# Designing a minibinder for PyrR

The target is the bifunctional pyr operon transcriptional regulator/uracil phosphoribosyltransferase PyrR from Gammaproteobacteria.

Target sequence: MSNALPDIEPLLETLATEVAAMIDAEGSERCALVGIHQGGAWLARALQQRLALSAEPGTLDIAFYRDDLALGGMQADVRPTRMPINIDGQVIILVDDILYTGRTIRAALNEIFDYGRPAGVRLAVLLERPGRDLPIQADIAAHHIDLPPRQRVKLRGPDPLHLVIEEARS

Starting binder: DARRLLREARRALRRIERLGVKAWKEDPGATEFHSPVTLVGGRLTVEEPPFSDEADRAEFERLVAEFADLIARLRAQ

The two are predicted to dock like this:
């Protein structure tokens, strides 16, 4: 139904409101925001600023570990990971820009558990679209978007954050 | 062949990261883990973890050199 891209600002406000409620429910000292590079890291920073959280968000890189990484002549980056040392017993609020197949989230979960044993991981995304390959869903999704299979939505940024629709590459 | 190189590079990077996690968790003043290796725009940057075990430091150095070599070989494919 919603083929038009919404403005980013209402989506950020919705995401921030729902994440704030989650932090309040879990207890702020038990929660750590962690954004998946790049879009999720930009969003986690925006959330930290909007919610005036004192802790810097963590960041996580999964691009090098994606199962669909192109071979030969590759230009994949390994971006900085930053995690609290003591994630045991913490609730990780994992932030990403778009939830589609779930493959990015599976990779991120693998990485998180190399750092420790969190009490839980909650998923907050700006957008979700149908087409899951895995039994993964978001705890928070600011908006649902349904695109033709040959299109994808991308978050561009960090200044300014904005959404674009692109033709999917073959 | 490129698939094999990528698997080896991933394995090396994973081991580098695990050594970092160990070193940071053993540092009594640490509150955060920082990744030991980044690769952005083709530029490799290394931040050595606070190793207290010389064997771990030596293994880290070996793995970083291995990773750098594997990345160079993958880019040449």
């Amino acid at each position: 139904m919603s083929n038009a891209l919404p403005d980013i600002e209402p989506l950020l406000e919705t995401l921030a409101t729902e994440v704030a409620a989650m932090i309040d429910a879990e207890g702020s000292e038990r929660c750590a925001l962690v954004g998946i590079h790049q879009g999720g890291a930009w969003l986690a920073r925006a959330l930290q600023q909007r919610l005036a959280l004192s802790a810097e968000p963590g960041t996580l890189d999964i691009a090098f570990y994606r199962d669909d990484l192109a071979l030969g002549g590759m230009q994949a980056d390994v971006r900085p990971t930053r995690m609290p040392i003591n994630i045991d017993g913490q609730v990780i609020i994992l932030v990403d820009d778009i939830l589609y197949t779930g493959r990015t989230i599976r990779a991120a979960l693998n990485e998180i558990f190399d750092y420790g044993r969190p009490a839980g991981v909650r998923l907050a995304v700006l957008l979700e679209r149908p087409g899951r390959d895995l039994p993964i869903q978001a705890d928070i999704a600011a908006h649902h978007i349904d695109l033709p299979p040959r299109q994808r939505v991308k978050l561009r940024g960090p200044d300014p954050l904005h959404l674009v629709i692109e033709e999917a590459r073959s | 062949d490129a698939r094999r190189l990528l698997r080896e590079a991933r394995r090396a990077l994973r081991r580098i990261e695990r050594l970092g996690v160990k070193a940071w968790k053993e540092d009594p003043g640490a509150t955060e883990f920082h990744s030991p290796v980044t690769l952005v725009g083709g530029r490799l940057t290394v931040e050595e973890p606070p190793f207290s075990d010389e064997a771990d430091r030596a293994e880290f150095e070996r793995l970083v050199a291995e990773f750098a070599d594997l990345i160079a070989r993958l880019r040449a494919q």

All structures and effects on binding described here are computer predictions, not laboratory measurements.

## Step 1: E17R+V21A+L39F

Problem: How does the binder fare with E17R+V21A+L39F, in its first helix and second strand?

Solution: It scores below its parent, the best design so far, which stays in place. R17 trades a hydrogen bond to target Y65 for salt bridges to E111 and D114. However, the smaller A21 barely reaches target Y115, and binder R14 loses its bridge to E111. F39 keeps leucine's contacts with target V78. The losses may outweigh the better charge match.

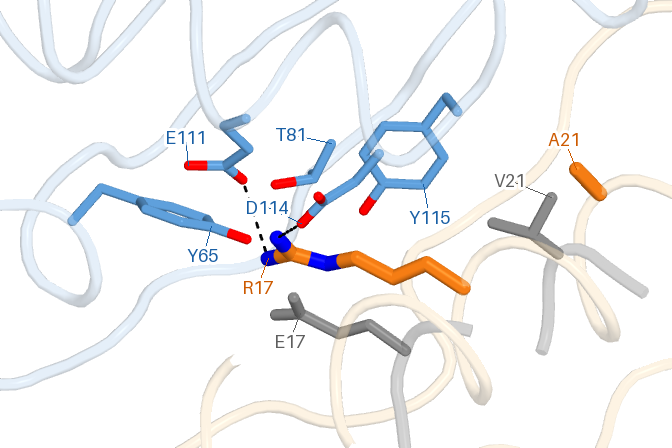
E17R+V21A near target Y65, E111, D114 and Y115, with old side chains gray, new ones orange and target residues blue. These views use one predicted model apiece and draw its polar contacts as dashes; the text follows the consensus of the predictions, so the two can differ.

## Step 2: A30L+E32G+Q77L

Problem: What follows from A30L+E32G+Q77L, in the binder's first strand, the preceding loop and the tail?

Solution: The variant scores below the parent. L30 gains packing on target I85, while position 77 remains peripheral. G32 gives up the salt bridge to target R82 and may loosen the strand, a plausible cost.

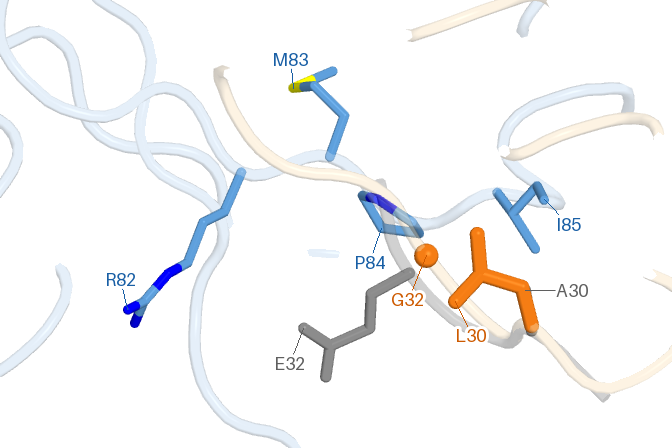
E32G and A30L beside target R82, M83, P84 and I85.

## Step 3: W24V+F33Q+V40Y

Problem: How does W24V+F33Q+V40Y, spanning the first helix and both strands, compare?

Solution: It scores below the parent. V24 packs on target I85, and Y40 shifts from target R79 to D77. Q33 keeps its backbone bond to target M83 but puts a polar amide against I85 and Y115, which probably prefer a hydrophobic partner. Binder T31 also loses its backbone bond to I85.

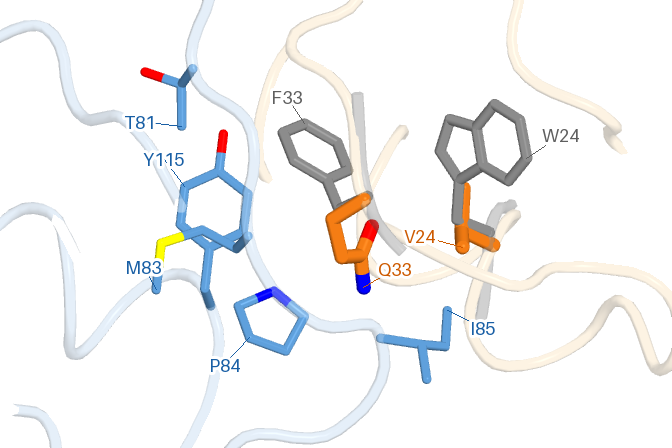
F33Q and W24V with target M83, I85 and Y115.

## Step 4: S35D+L39A+G41S

Problem: What happens with S35D+L39A+G41S, in and around the second strand?

Solution: This design scores far below the parent. Backbone bonds to target T81, V78 and D77 survive, but D35 lacks the hydrogen bond that serine's side chain makes to the T81 backbone. Aspartate cannot normally donate such a bond. A39 also offers V78 less surface, so the cost may be shared.

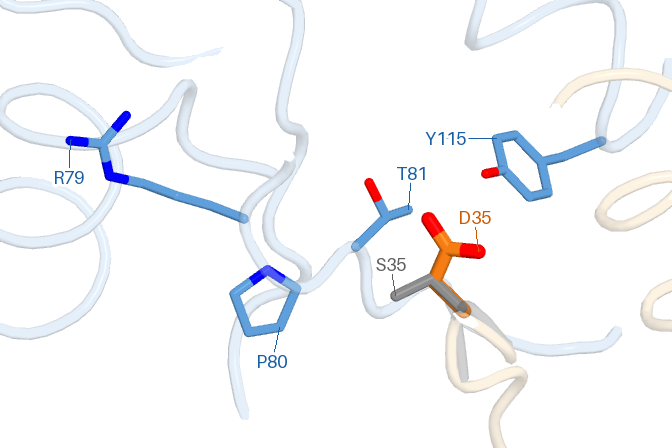
S35D beside target R79, P80, T81 and Y115.

## Step 5: E8R+E17K+E47R

Problem: Where does E8R+E17K+E47R, in the first helix and a later loop, leave the design?

Solution: It scores above the parent and takes its place. E17 sat near the like charge of target E111, whereas K17 forms salt bridges to E111 and D114 and packs on Y115. R8 and R47 make no steady target contact. Charge matching at 17 is the likeliest explanation, though it is not isolated. Arginine made the same bridges in step 1, but with different accompanying substitutions.

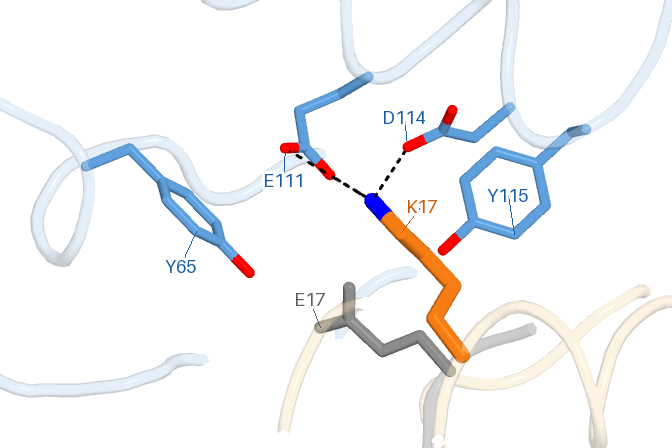
E17K among target Y65, E111, D114 and Y115.

## Step 6: L6R+E32G+S35E

Problem: What is the effect of L6R+E32G+S35E, in the first helix, first strand and following loop?

Solution: The result scores far below the parent. R6 abandons leucine's hydrophobic packing on target F64 and L69, G32 drops the bridge to R82, and E35 loses the side-chain bond to the T81 backbone. Binder T31 also loses its backbone bond to target I85. Any of these could contribute.

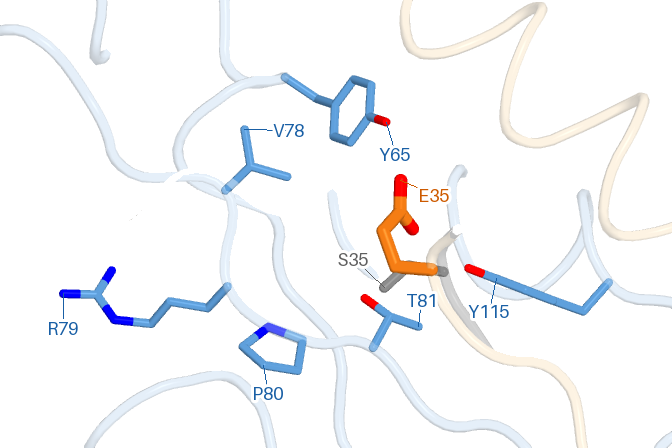
S35E near target V78, R79, P80 and T81.

## Step 7: R10D+A30Q+L39A

Problem: How does R10D+A30Q+L39A, in the first helix, a loop and the second strand, fare?

Solution: It scores below the parent. R10 donates hydrogen bonds to the backbone of target F64 and R66, which the short, acidic D10 cannot replace. Q30 only grazes target I85, A39 still touches V78, and binder K17 loses D114 and Y115. The lost polar contacts probably matter.

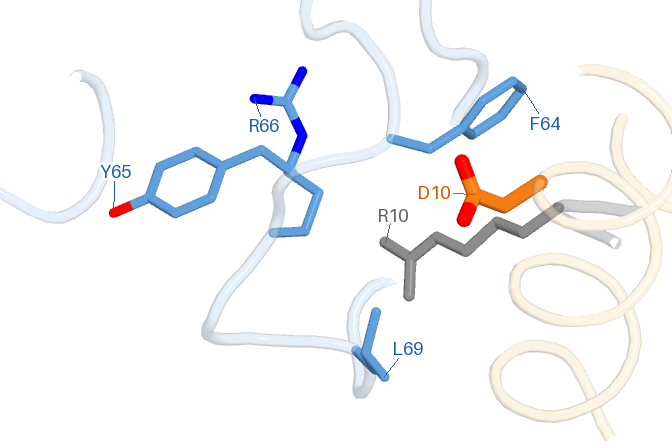
R10D beside target F64, Y65, R66 and L69.

## Step 8: L13E+W24Y+V40I

Problem: What comes of L13E+W24Y+V40I, in the first helix and second strand?

Solution: The variant scores above the parent and is carried forward. I40 packs on target D77 and R79, where the parent's valine only brushes D77 and V78. E13 retains target F64 but loses leucine's contacts with Y65 and V78. Y24, like tryptophan, scarcely touches target I85. Isoleucine's extra carbon is the most visible source of gain.

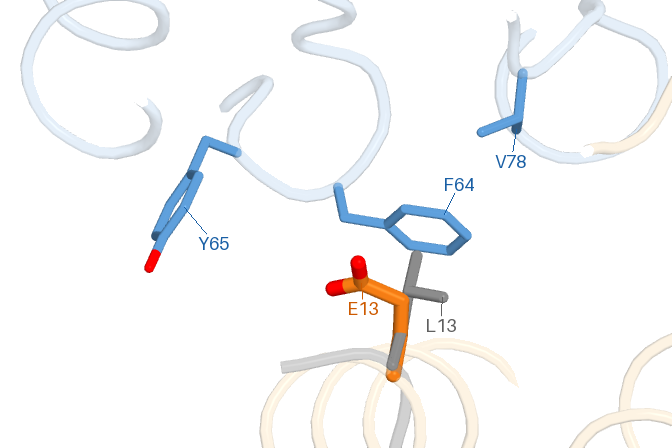
L13E with target F64, Y65 and V78.

## Step 9: R14M+A30M+R75N

Problem: How does the binder respond to R14M+A30M+R75N, in both helices and a loop?

Solution: It scores below the parent. M14 loses arginine's hydrogen bond to target Y65, N75 loses the one to the target M74 backbone, and M30 no longer packs on I85. Each weakens a contact, so no single cause stands out.

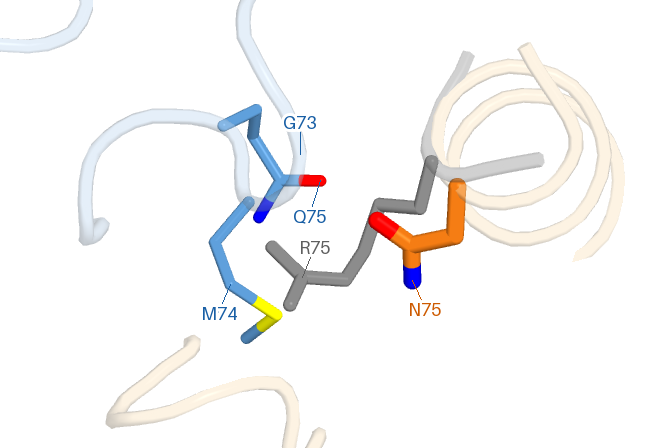
R75N near target G73, M74 and Q75.

## Step 10: E13L+K17H+I40V

Problem: What does E13L+K17H+I40V do in the first helix and second strand?

Solution: This combination scores below the parent. L13 regains packing on target Y65 and V78, but V40 loses D77. H17, shorter and mostly uncharged, touches target Y115 without bridging to E111 or D114. The restored hydrophobic contacts apparently do not compensate.

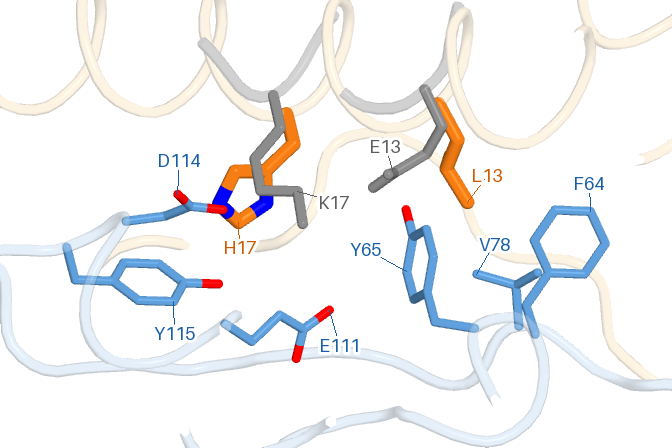
K17H and E13L with target F64, Y65, V78, E111, D114 and Y115.

## Step 11: I40V

Problem: How does I40V alone, in the second strand, compare?

Solution: Valine scores below isoleucine. It still packs on target R79 but no longer on D77. This isolates a preference for isoleucine, probably for its reach, and supports a role for V40I in step 8.

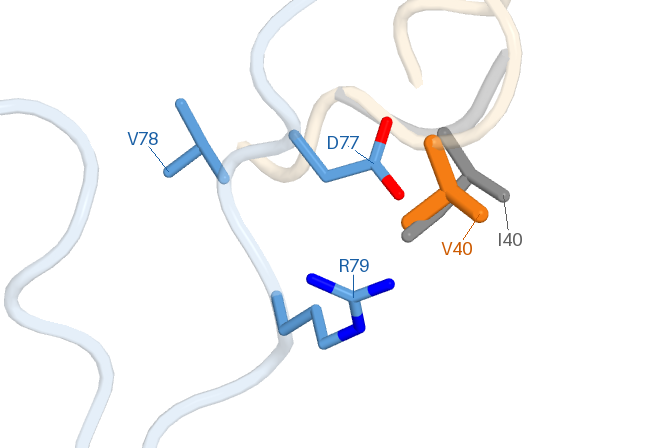
I40V beside target D77, V78 and R79.

## Step 12: R3F+Y24L+F33W

Problem: What results from R3F+Y24L+F33W, in the first helix and first strand?

Solution: The design scores far below the parent. F3 and L24 only graze target A70 and I85, respectively. W33 gains target T81 but loses P84 and I85, while binder K17 loses its bridge to D114. The larger ring may fit this patch poorly.

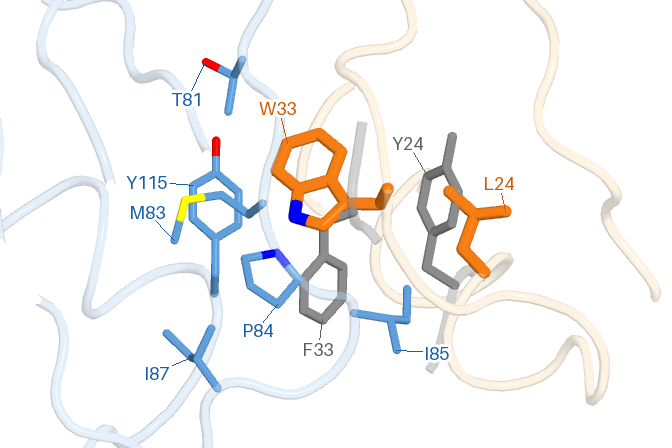
F33W and Y24L near target T81, M83, P84, I85 and Y115.

## Step 13: R14Q+E32K+H34Y

Problem: Where does R14Q+E32K+H34Y, in the first helix and first strand, land?

Solution: It scores below the parent. K32 replaces the salt bridge to target R82 with a nearby like charge, which is probably repulsive. Q14 packs on target Y65 without arginine's hydrogen bond, and Y34 packs on R82 as histidine does.

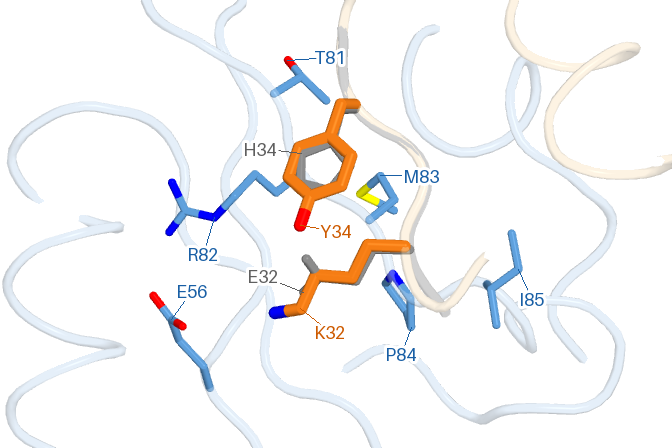
E32K and H34Y near target T81, R82 and M83.

## Step 14: R14M

Problem: What happens with R14M alone, in the first helix?

Solution: Methionine scores below arginine. The packing and hydrogen bond to target Y65 vanish, leaving no steady contact. Since glutamine also lacked that bond, arginine's long reach and donor groups seem useful here.

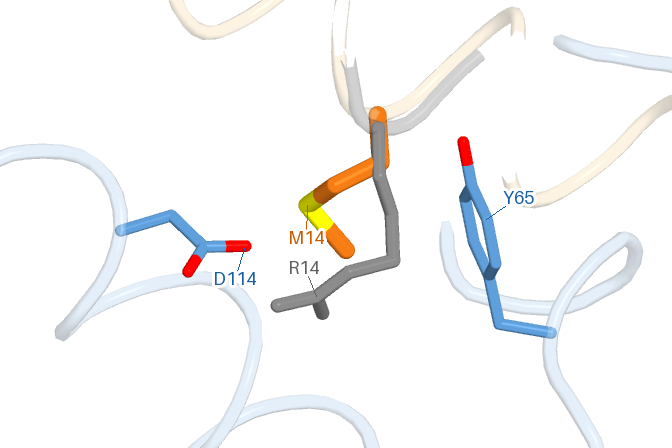
R14M with target Y65 and D114.

## Step 15: F33W

Problem: How does F33W alone, in the first strand, fare?

Solution: Tryptophan scores far below phenylalanine. It keeps target M83, I85 and Y115 but exchanges P84 for T81, and binder K17 again loses D114. Its bulk may disturb the neighbouring salt bridge. This substitution could by itself account for step 12.

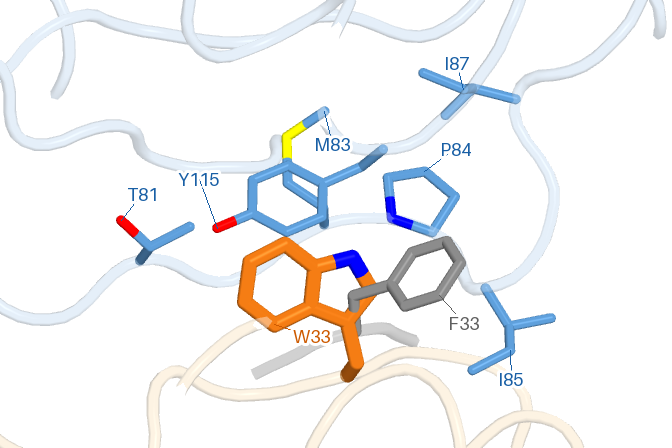
F33W among target T81, M83, P84, I85 and Y115.

## Step 16: I16A

Problem: What is the effect of I16A alone, in the first helix?

Solution: Alanine scores above isoleucine and is kept. Neither makes steady target contact. Elsewhere, binder R10, E32 and V37 gain packing on target L69, R82 and F64, respectively. The binder may settle differently, but contacts at position 16 do not explain the gain.

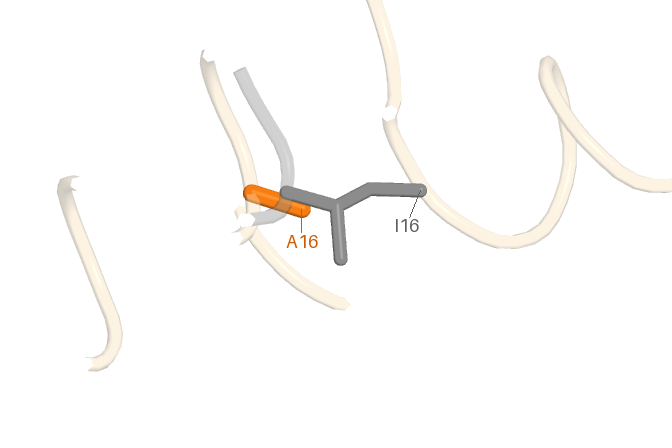
I16A, with no target residue close enough to be drawn.

## The final design

The best design carries E8R+L13E+I16A+E17K+W24Y+V40I+E47R. It scores far above the start, and its interface is predicted with confidence.

Final binder: DARRLLRRARRAERRAKRLGVKAYKEDPGATEFHSPVTLIGGRLTVREPPFSDEADRAEFERLVAEFADLIARLRAQ

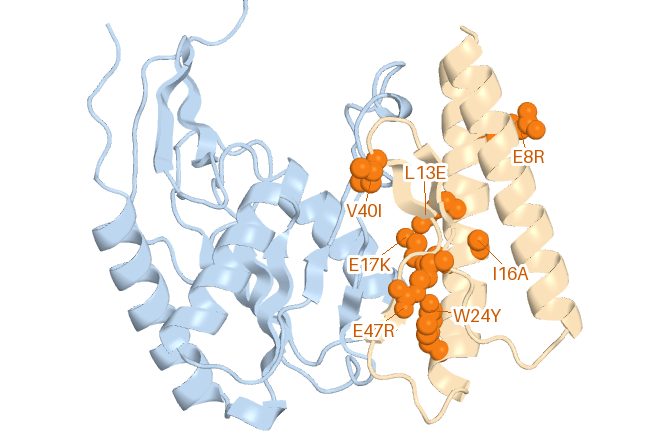
The final complex, with the target pale blue, the binder pale orange and side chains that differ from the start as orange spheres.

## What this target wants from a binder

The predictions favor backbone hydrogen bonds from binder T31, F33, S35, L39 and G41 to target I85, M83, T81, V78 and D77, respectively. Along this stretch, single substitutions support phenylalanine over tryptophan at 33 and isoleucine over valine at 40. Combined substitutions suggest keeping glutamate at 32 opposite target R82, and serine at 35 to bond with the T81 backbone.

On the first helix, the predictions favor arginine over methionine at 14 and alanine over isoleucine at 16, each tested alone. With less certainty, they favor lysine at 17 for target E111 and D114, arginine at 10 for the F64 backbone, and hydrophobic L6 and V21 against target L69 and Y115.

The clearest thing to avoid is tryptophan at 33. Acidic residues at 10 or 35, glycine or lysine at 32, arginine at 6, glutamine at 33 and alanine at 39 also appear only in lower-scoring designs, though always alongside other substitutions.